Mutating a minibinder against a prophage CP4-57 regulatory protein

The target is the prophage CP4-57 regulatory protein from Rhodanobacteraceae.

Target sequence: MPVAPLTSLADLLERELRAGYGSPLIGGEDLRRVLGYASREAMRQAISRGTIPVPVFDVPNRRGKFALTRDVSSWLAQLRLRAAQPNGSQQAHPESGSGNLQKHEELPMDTS

Starting minibinder: SERKRVQVLDLIPELHERVVAAGGDRRRSQRIGRETLRRHERAGLSRYRHFFVLILRQILKRHQ

The predicted pose of the binder on its target:
Amino acid sequence: MPVAPLTSLADLLERELRAGYGSPLIGGEDLRRVLGYASREAMRQAISRGTIPVPVFDVPNRRGKFALTRDVSSWLAQLRLRAAQPNGSQQAHPESGSGNLQKHEELPMDTS
Amino acid sequence: SERKRVQVLDLIPELHERVVAAGGDRRRSQRIGRETLRRHERAGLSRYRHFFVLILRQILKRHQ
């Protein structure tokens, strides 16, 4: 049943990420990778500046920052929903290869 | 960049729908998983591979 896209993707992501990490929390390098930060320092800077896209918090006696798997999953689903606006990915008819001769000539871009 | 992350996020619901449609058939589900992983690799999404493989494994495991 194709209900609201945000709910179905967010629920799918939460279910599978919880199962994969074995926890309702994501922290450390797992959190960095899921949020897409290139390095630990990049994520620390985002936390310090308040630009991190989900709530993060400390857990007693554990190092690093944590986020709820649900909050991360909801954020990821919203990213996809915004990028998948109805106009943006409508498609292309099945195309025969009628354009296969449009190799551009090599232009001499000699500016030496 | 963000566009490549969105591409990974597109593959996940497609994978899930196809695996569900396979109705518990292990061979078909594993074929779908391999095809989807190959598409991920061809799209150059290696930065997100760890996240994608984690999800793919859980989806396949749940539906066999």

All structures and binding changes here were computed by a model, and none was measured.

The first step was Arg47Ala/Arg62Tyr. In the binder, loop residue Arg47 hydrogen-bonded to the backbone of target Gly36, while Arg62, on helix 3, formed a salt bridge with target Glu16 and lay against the like-charged Arg15. Predicted binding was far weaker, and the model could not place the variant reliably. Losing two polar anchors at once may explain this, though their effects could not be separated.

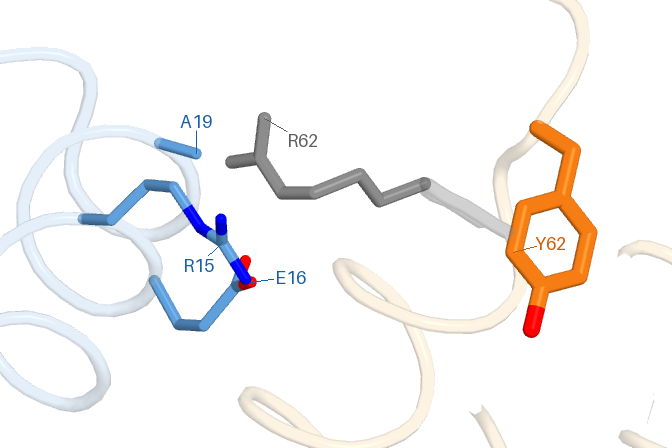
Arg62Tyr, overlaid on the earlier pose near target Arg15 and Glu16, with the old side chain gray, the new one orange and target residues blue. Throughout, dashed lines are the polar contacts of just the one model drawn; the text counts only contacts that most of the models share.

Next came Leu54Phe/Gln58Arg, both on helix 3. Leu54 had rested on target Gly20 and Tyr21, and Gln58 on target Glu16, Ala19 and Gly20. The modelled interface improved, and this became the working design. The binder shifted, Phe54 additionally reached target Leu17, and Arg58 added a salt bridge to Glu16. Extra nonpolar coverage, charge pairing or the new seating could each have contributed.

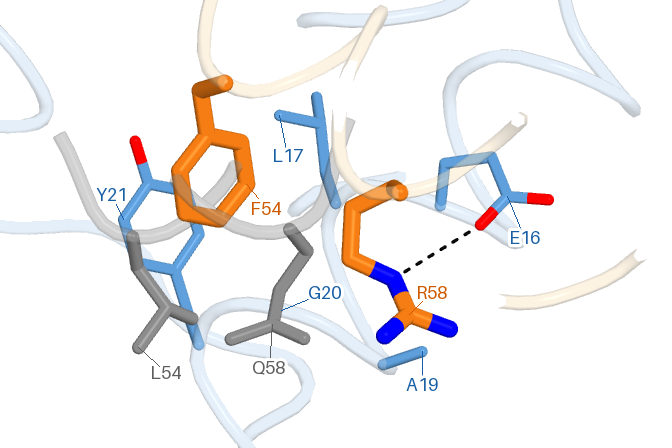
Leu54Phe/Gln58Arg beside target Glu16, Leu17, Gly20 and Tyr21.

Step 3, Arg58Asn, replaced the arginine that now spanned target Glu16, Ala19 and Gly20. This was expected to reduce affinity sharply, and no dependable pose emerged. Asparagine is short and a poor helix former, so it may have both fallen short of the target and unsettled helix 3.

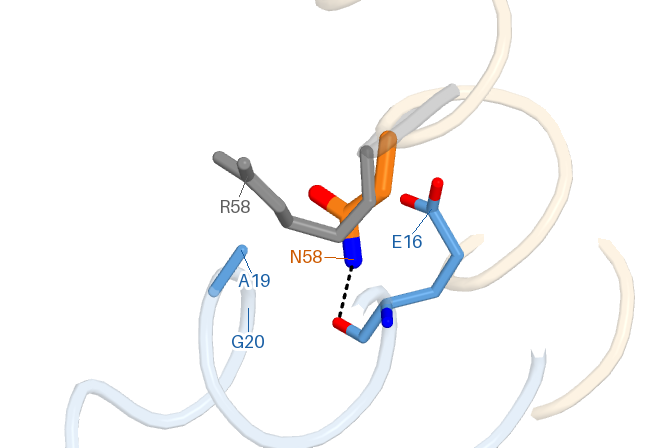
Arg58Asn with target Glu16, Ala19 and Gly20.

His50Pro/Phe54Leu changed the histidine lying against target Arg33 and the phenylalanine covering target Leu17, Gly20 and Tyr21. The pair underperformed the working design in silico. Pro50 still touched Arg33, but Leu54 no longer reached Leu17 and the pose moved. Proline lacks a backbone NH and may have disturbed helix 3, so the smaller side chain at 54 was not necessarily responsible.

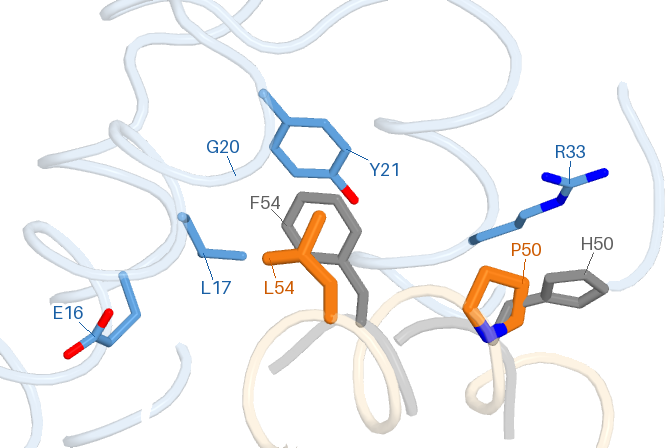
His50Pro/Phe54Leu near target Leu17, Tyr21 and Arg33.

Step 5 combined His16Tyr/Arg62Met. His16, on helix 1, touched target Leu12, and Arg62 was paired with target Glu16. The modelled interface deteriorated badly, leaving no trustworthy placement. Methionine cannot form that salt bridge, although the bulkier ring at 16 could also have been at fault.

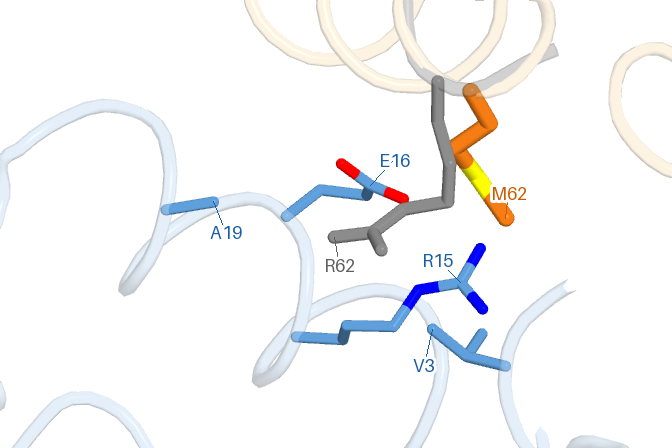
Arg62Met, overlaid on the earlier pose, with target Val3, Arg15 and Glu16.

In Arg5Gln/Lys61Ile, the helix 1 arginine had been lying on target Leu79 and Met109, while Lys61 had no stable partner on the target. Predicted binding fell steeply, and the binder's position became uncertain. Glutamine may offer too little nonpolar surface for this patch, or the beta-branched isoleucine may have suited helix 3 poorly.

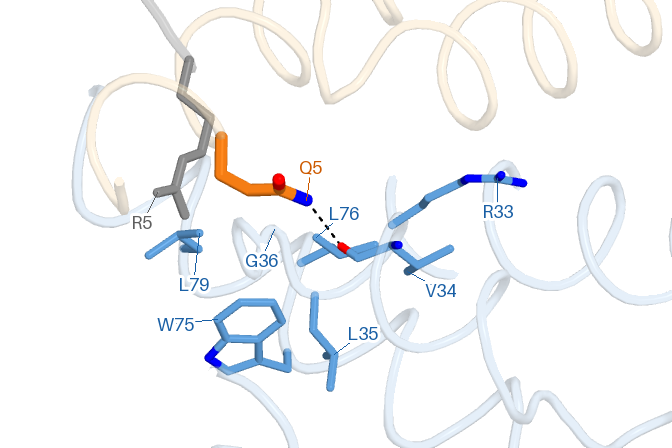
Arg5Gln near target Leu35, Trp75, Leu76 and Leu79.

Step 7 was Arg5Met alone, again replacing the contact with target Leu79 and Met109. It was expected to enhance affinity and was carried forward. Met5 settled on target Leu76 and Leu79. As the pose adjusted, binder Glu2 and Val6 also met Leu79, and Glu2 formed a salt bridge with target Arg82. A flexible, uncharged, hydrophobic side chain probably suits these leucines better than one with a polar tip.

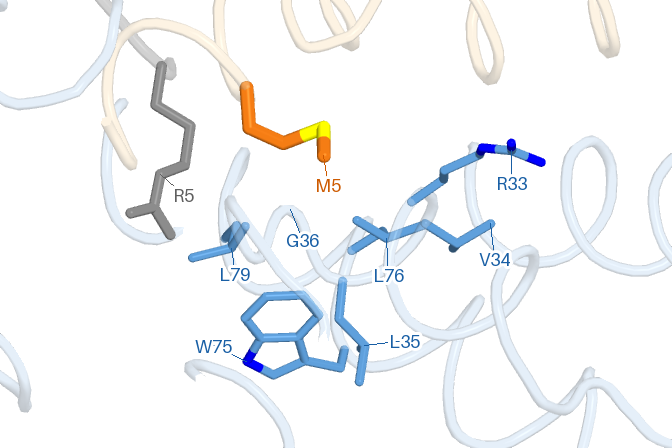
Arg5Met beside target Trp75, Leu76 and Leu79.

Pro13Val/Thr36Ile followed. Pro13, within helix 1, touched target Leu9, whereas Thr36 on helix 2 made no lasting target contact. The variant outperformed in silico and became the working design. Val13 touched both target Leu9 and Arg80, Ile36 stayed out of the interface, and binder Glu2 lost its salt bridge. Removing a proline may have steadied the helix, but an indirect contribution from Ile36 could not be excluded.

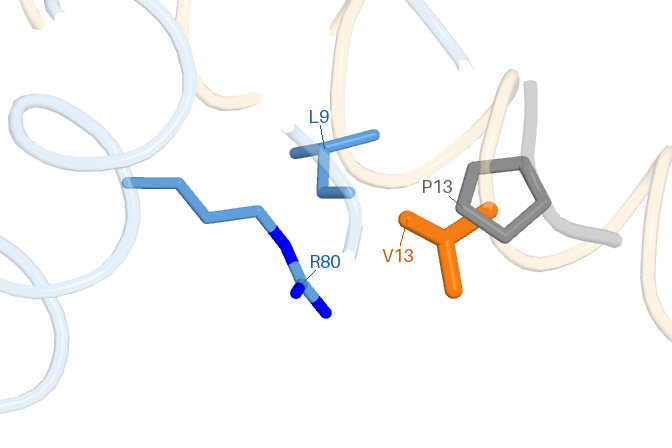
Pro13Val with target Leu9 and Arg80.

Step 9, Asp10Gln/Tyr48Ala, altered the aspartate paired with target Arg80 and a loop tyrosine resting on target Gly36. The combination was expected to hurt binding. Gln10 still lay against Arg80 but had no charge to pair with it, and Ala48 lost touch with the target. Either loss could account for the result.

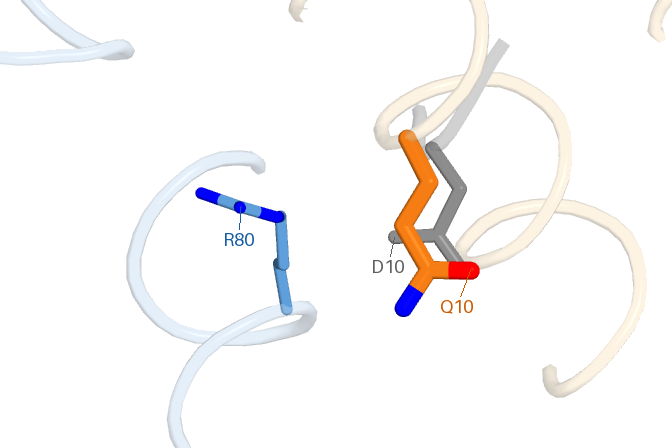
Asp10Gln next to target Arg80.

Arg58Gln then restored the original residue where arginine had been packing against target Glu16 and forming a salt bridge with it. Predicted binding was essentially unchanged, so the working design kept Arg58. Gln58 touched target Glu16 and Gly20, and binder Ile59 picked up Glu16. The salt bridge was apparently dispensable, which suggests that asparagine's problem had been its reach or its helix preference.

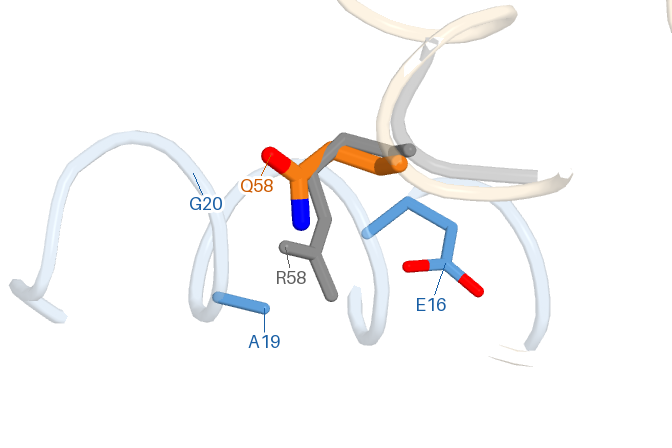
Arg58Gln with target Glu16, Ala19 and Gly20.

Step 11 was Ser1Trp/Arg58Pro. The terminal serine had no steady contact, and Arg58 was paired with target Glu16. The variant underperformed by a wide margin in silico. Trp1 did spread over target Leu35, Gly36, Trp75 and Leu79, but the binder shifted, Pro58 kept only a packing contact with Glu16, and binder Tyr48 came off Gly36. A proline inside helix 3 was the likelier culprit, though the tryptophan was never tested alone.

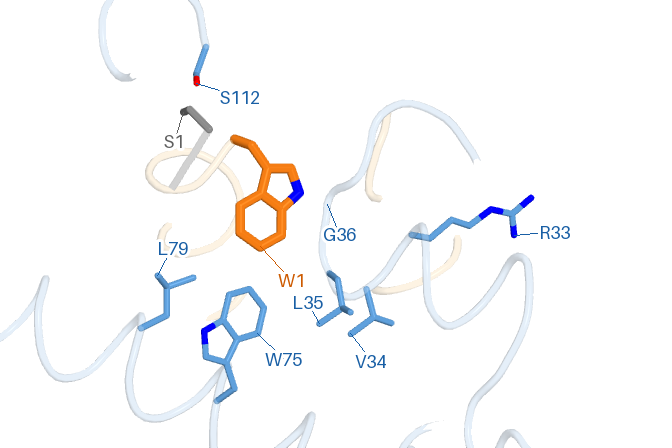
Ser1Trp near target Leu35, Gly36, Trp75 and Leu79.

Asp10Glu/Phe54Met exchanged the partner of target Arg80 and the ring covering target Leu17, Gly20 and Tyr21. The modelled interface held about level, and the mutations were not adopted. Glu10 preserved the salt bridge. Met54 touched only Tyr21, while binder Phe51 took up contact with Leu17. Retaining the charge and having a neighbor cover the leucine may have kept things even.

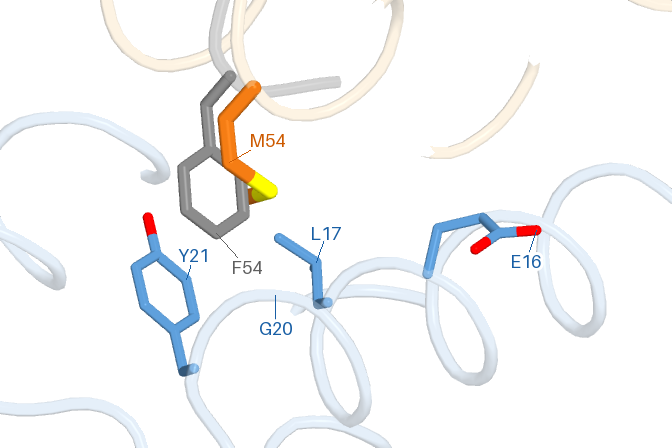
Phe54Met with target Leu17, Gly20 and Tyr21.

Step 13, Phe54Val/Arg58Gln, removed that same ring together with the salt bridge from position 58 to target Glu16. Expected affinity hardly moved, and the working design stood. Val54 lay on target Gly20 and Tyr21, Gln58 on target Glu16, Ala19 and Gly20, and binder Phe51 again covered target Leu17. In this background, position 54 evidently did not need to be aromatic.

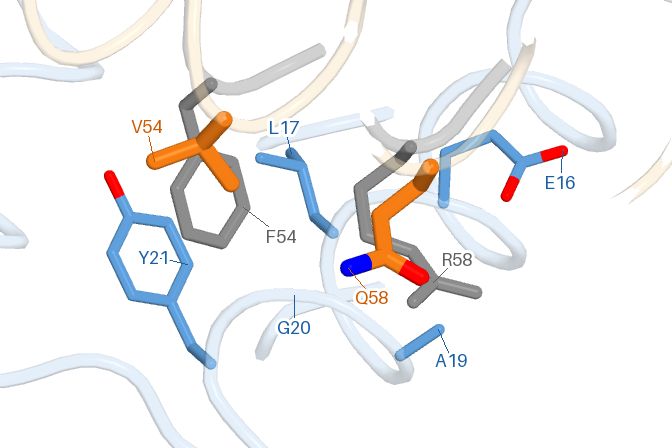
Phe54Val/Arg58Gln near target Glu16, Ala19, Gly20 and Tyr21.

Arg47Glu/Arg62Asn came next. By now Arg47 rested on target Ala38, and Arg62 touched target Val3 and Arg15 while pairing with Glu16. Predicted binding was weaker. Glu47 made no consistent contact, and Asn62 kept only a hydrogen bond to Glu16. That neutral bond may have been a poor substitute for arginine's charge and reach, but the charge reversal at 47 could also have mattered.

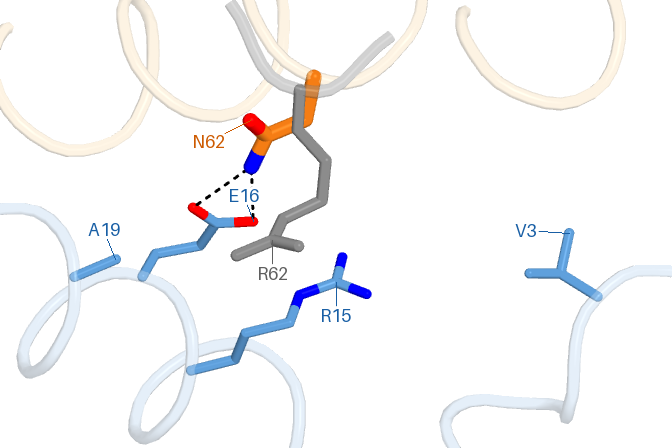
Arg62Asn with target Val3, Arg15 and Glu16.

Step 15 paired Ser1Gly/Phe51Met. Ser1 was free of the target, while Phe51 on helix 3 sat against target Val34 and Leu76. The variant performed about like the working design in silico and was set aside. Gly1 remained unengaged, and in a shifted pose Met51 touched target Arg33 and Val34. Another sizeable hydrophobic side chain seemed able to serve here.

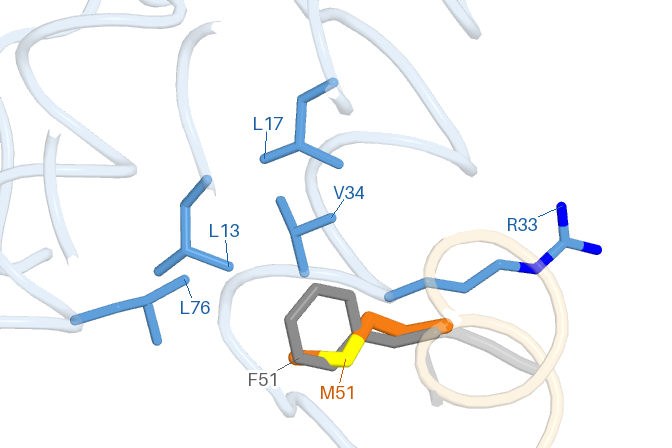
Phe51Met near target Arg33, Val34 and Leu76.

Leu9Gly removed a helix 1 side chain nestled among the target's own Leu9, Leu76 and Arg80. The modelled interface deteriorated. Gly9 only grazed target Leu9 and Arg80, and the binder moved. Glycine probably left a gap in the hydrophobic contact and made the helix more flexible.

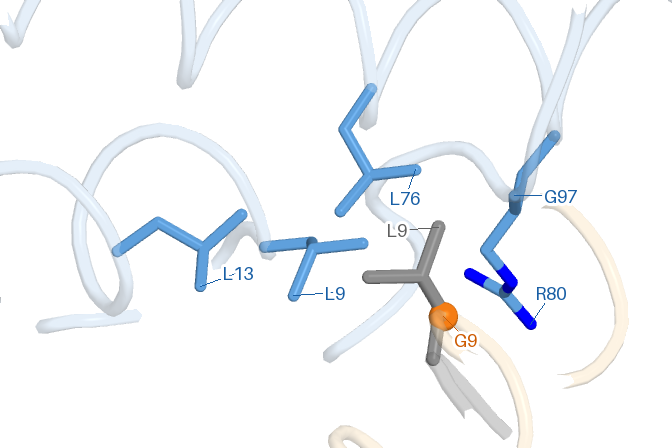
Binder Leu9Gly with target Leu9, Leu76 and Arg80.

Step 17 was Arg47Tyr, at the loop position touching target Ala38. It was expected to reduce affinity. Yet Tyr47 lay against target Gly36, Tyr37 and Ala38 and hydrogen-bonded to their backbone, so the contacts did not explain the decline.

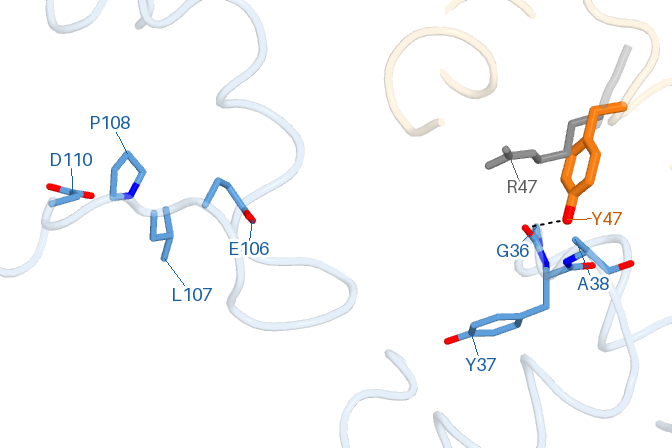
Arg47Tyr beside target Gly36, Tyr37 and Ala38.

The best design overall was the one from step 8, carrying Arg5Met/Pro13Val/Thr36Ile/Leu54Phe/Gln58Arg. Its predicted binding was far stronger than that of the starting design, and its interface was modelled with confidence.

Final sequence: SERKMVQVLDLIVELHERVVAAGGDRRRSQRIGREILRRHERAGLSRYRHFFVFILRRILKRHQ

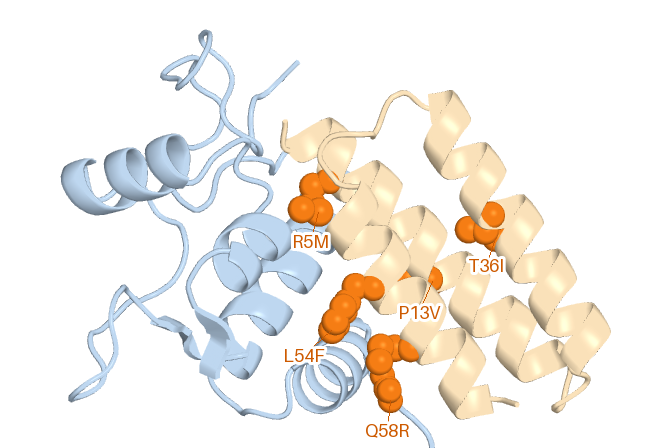
The final complex, with the target pale blue, the binder pale orange and side chains that differ from the start as orange spheres.

The predictions favor a binder that presents helices 1 and 3 to this target. On helix 1, they favor hydrophobic side chains facing target Leu9, Leu76 and Leu79, with Met5 and Leu9 of the binder best supported by single mutations and Val13 supported as part of a pair. An acid at binder position 10, Asp or Glu, appears to suit target Arg80.

On helix 3, the model favors nonpolar residues at 51 and 54 over target Val34, Leu17, Gly20 and Tyr21, with some freedom: Phe or Met at 51, and Phe, Met or Val at 54. Near target Glu16, it accepts Arg or Gln at 58. Arg62 looks worth keeping, although it was only ever replaced alongside another mutation, and so does Arg47 in the loop.

The predictions argue against Asn at 58, Gly at 9 and Tyr at 47, and less directly against Gln at 5 and proline in the contacting helices. Extra contacts alone did not guarantee stronger predicted binding.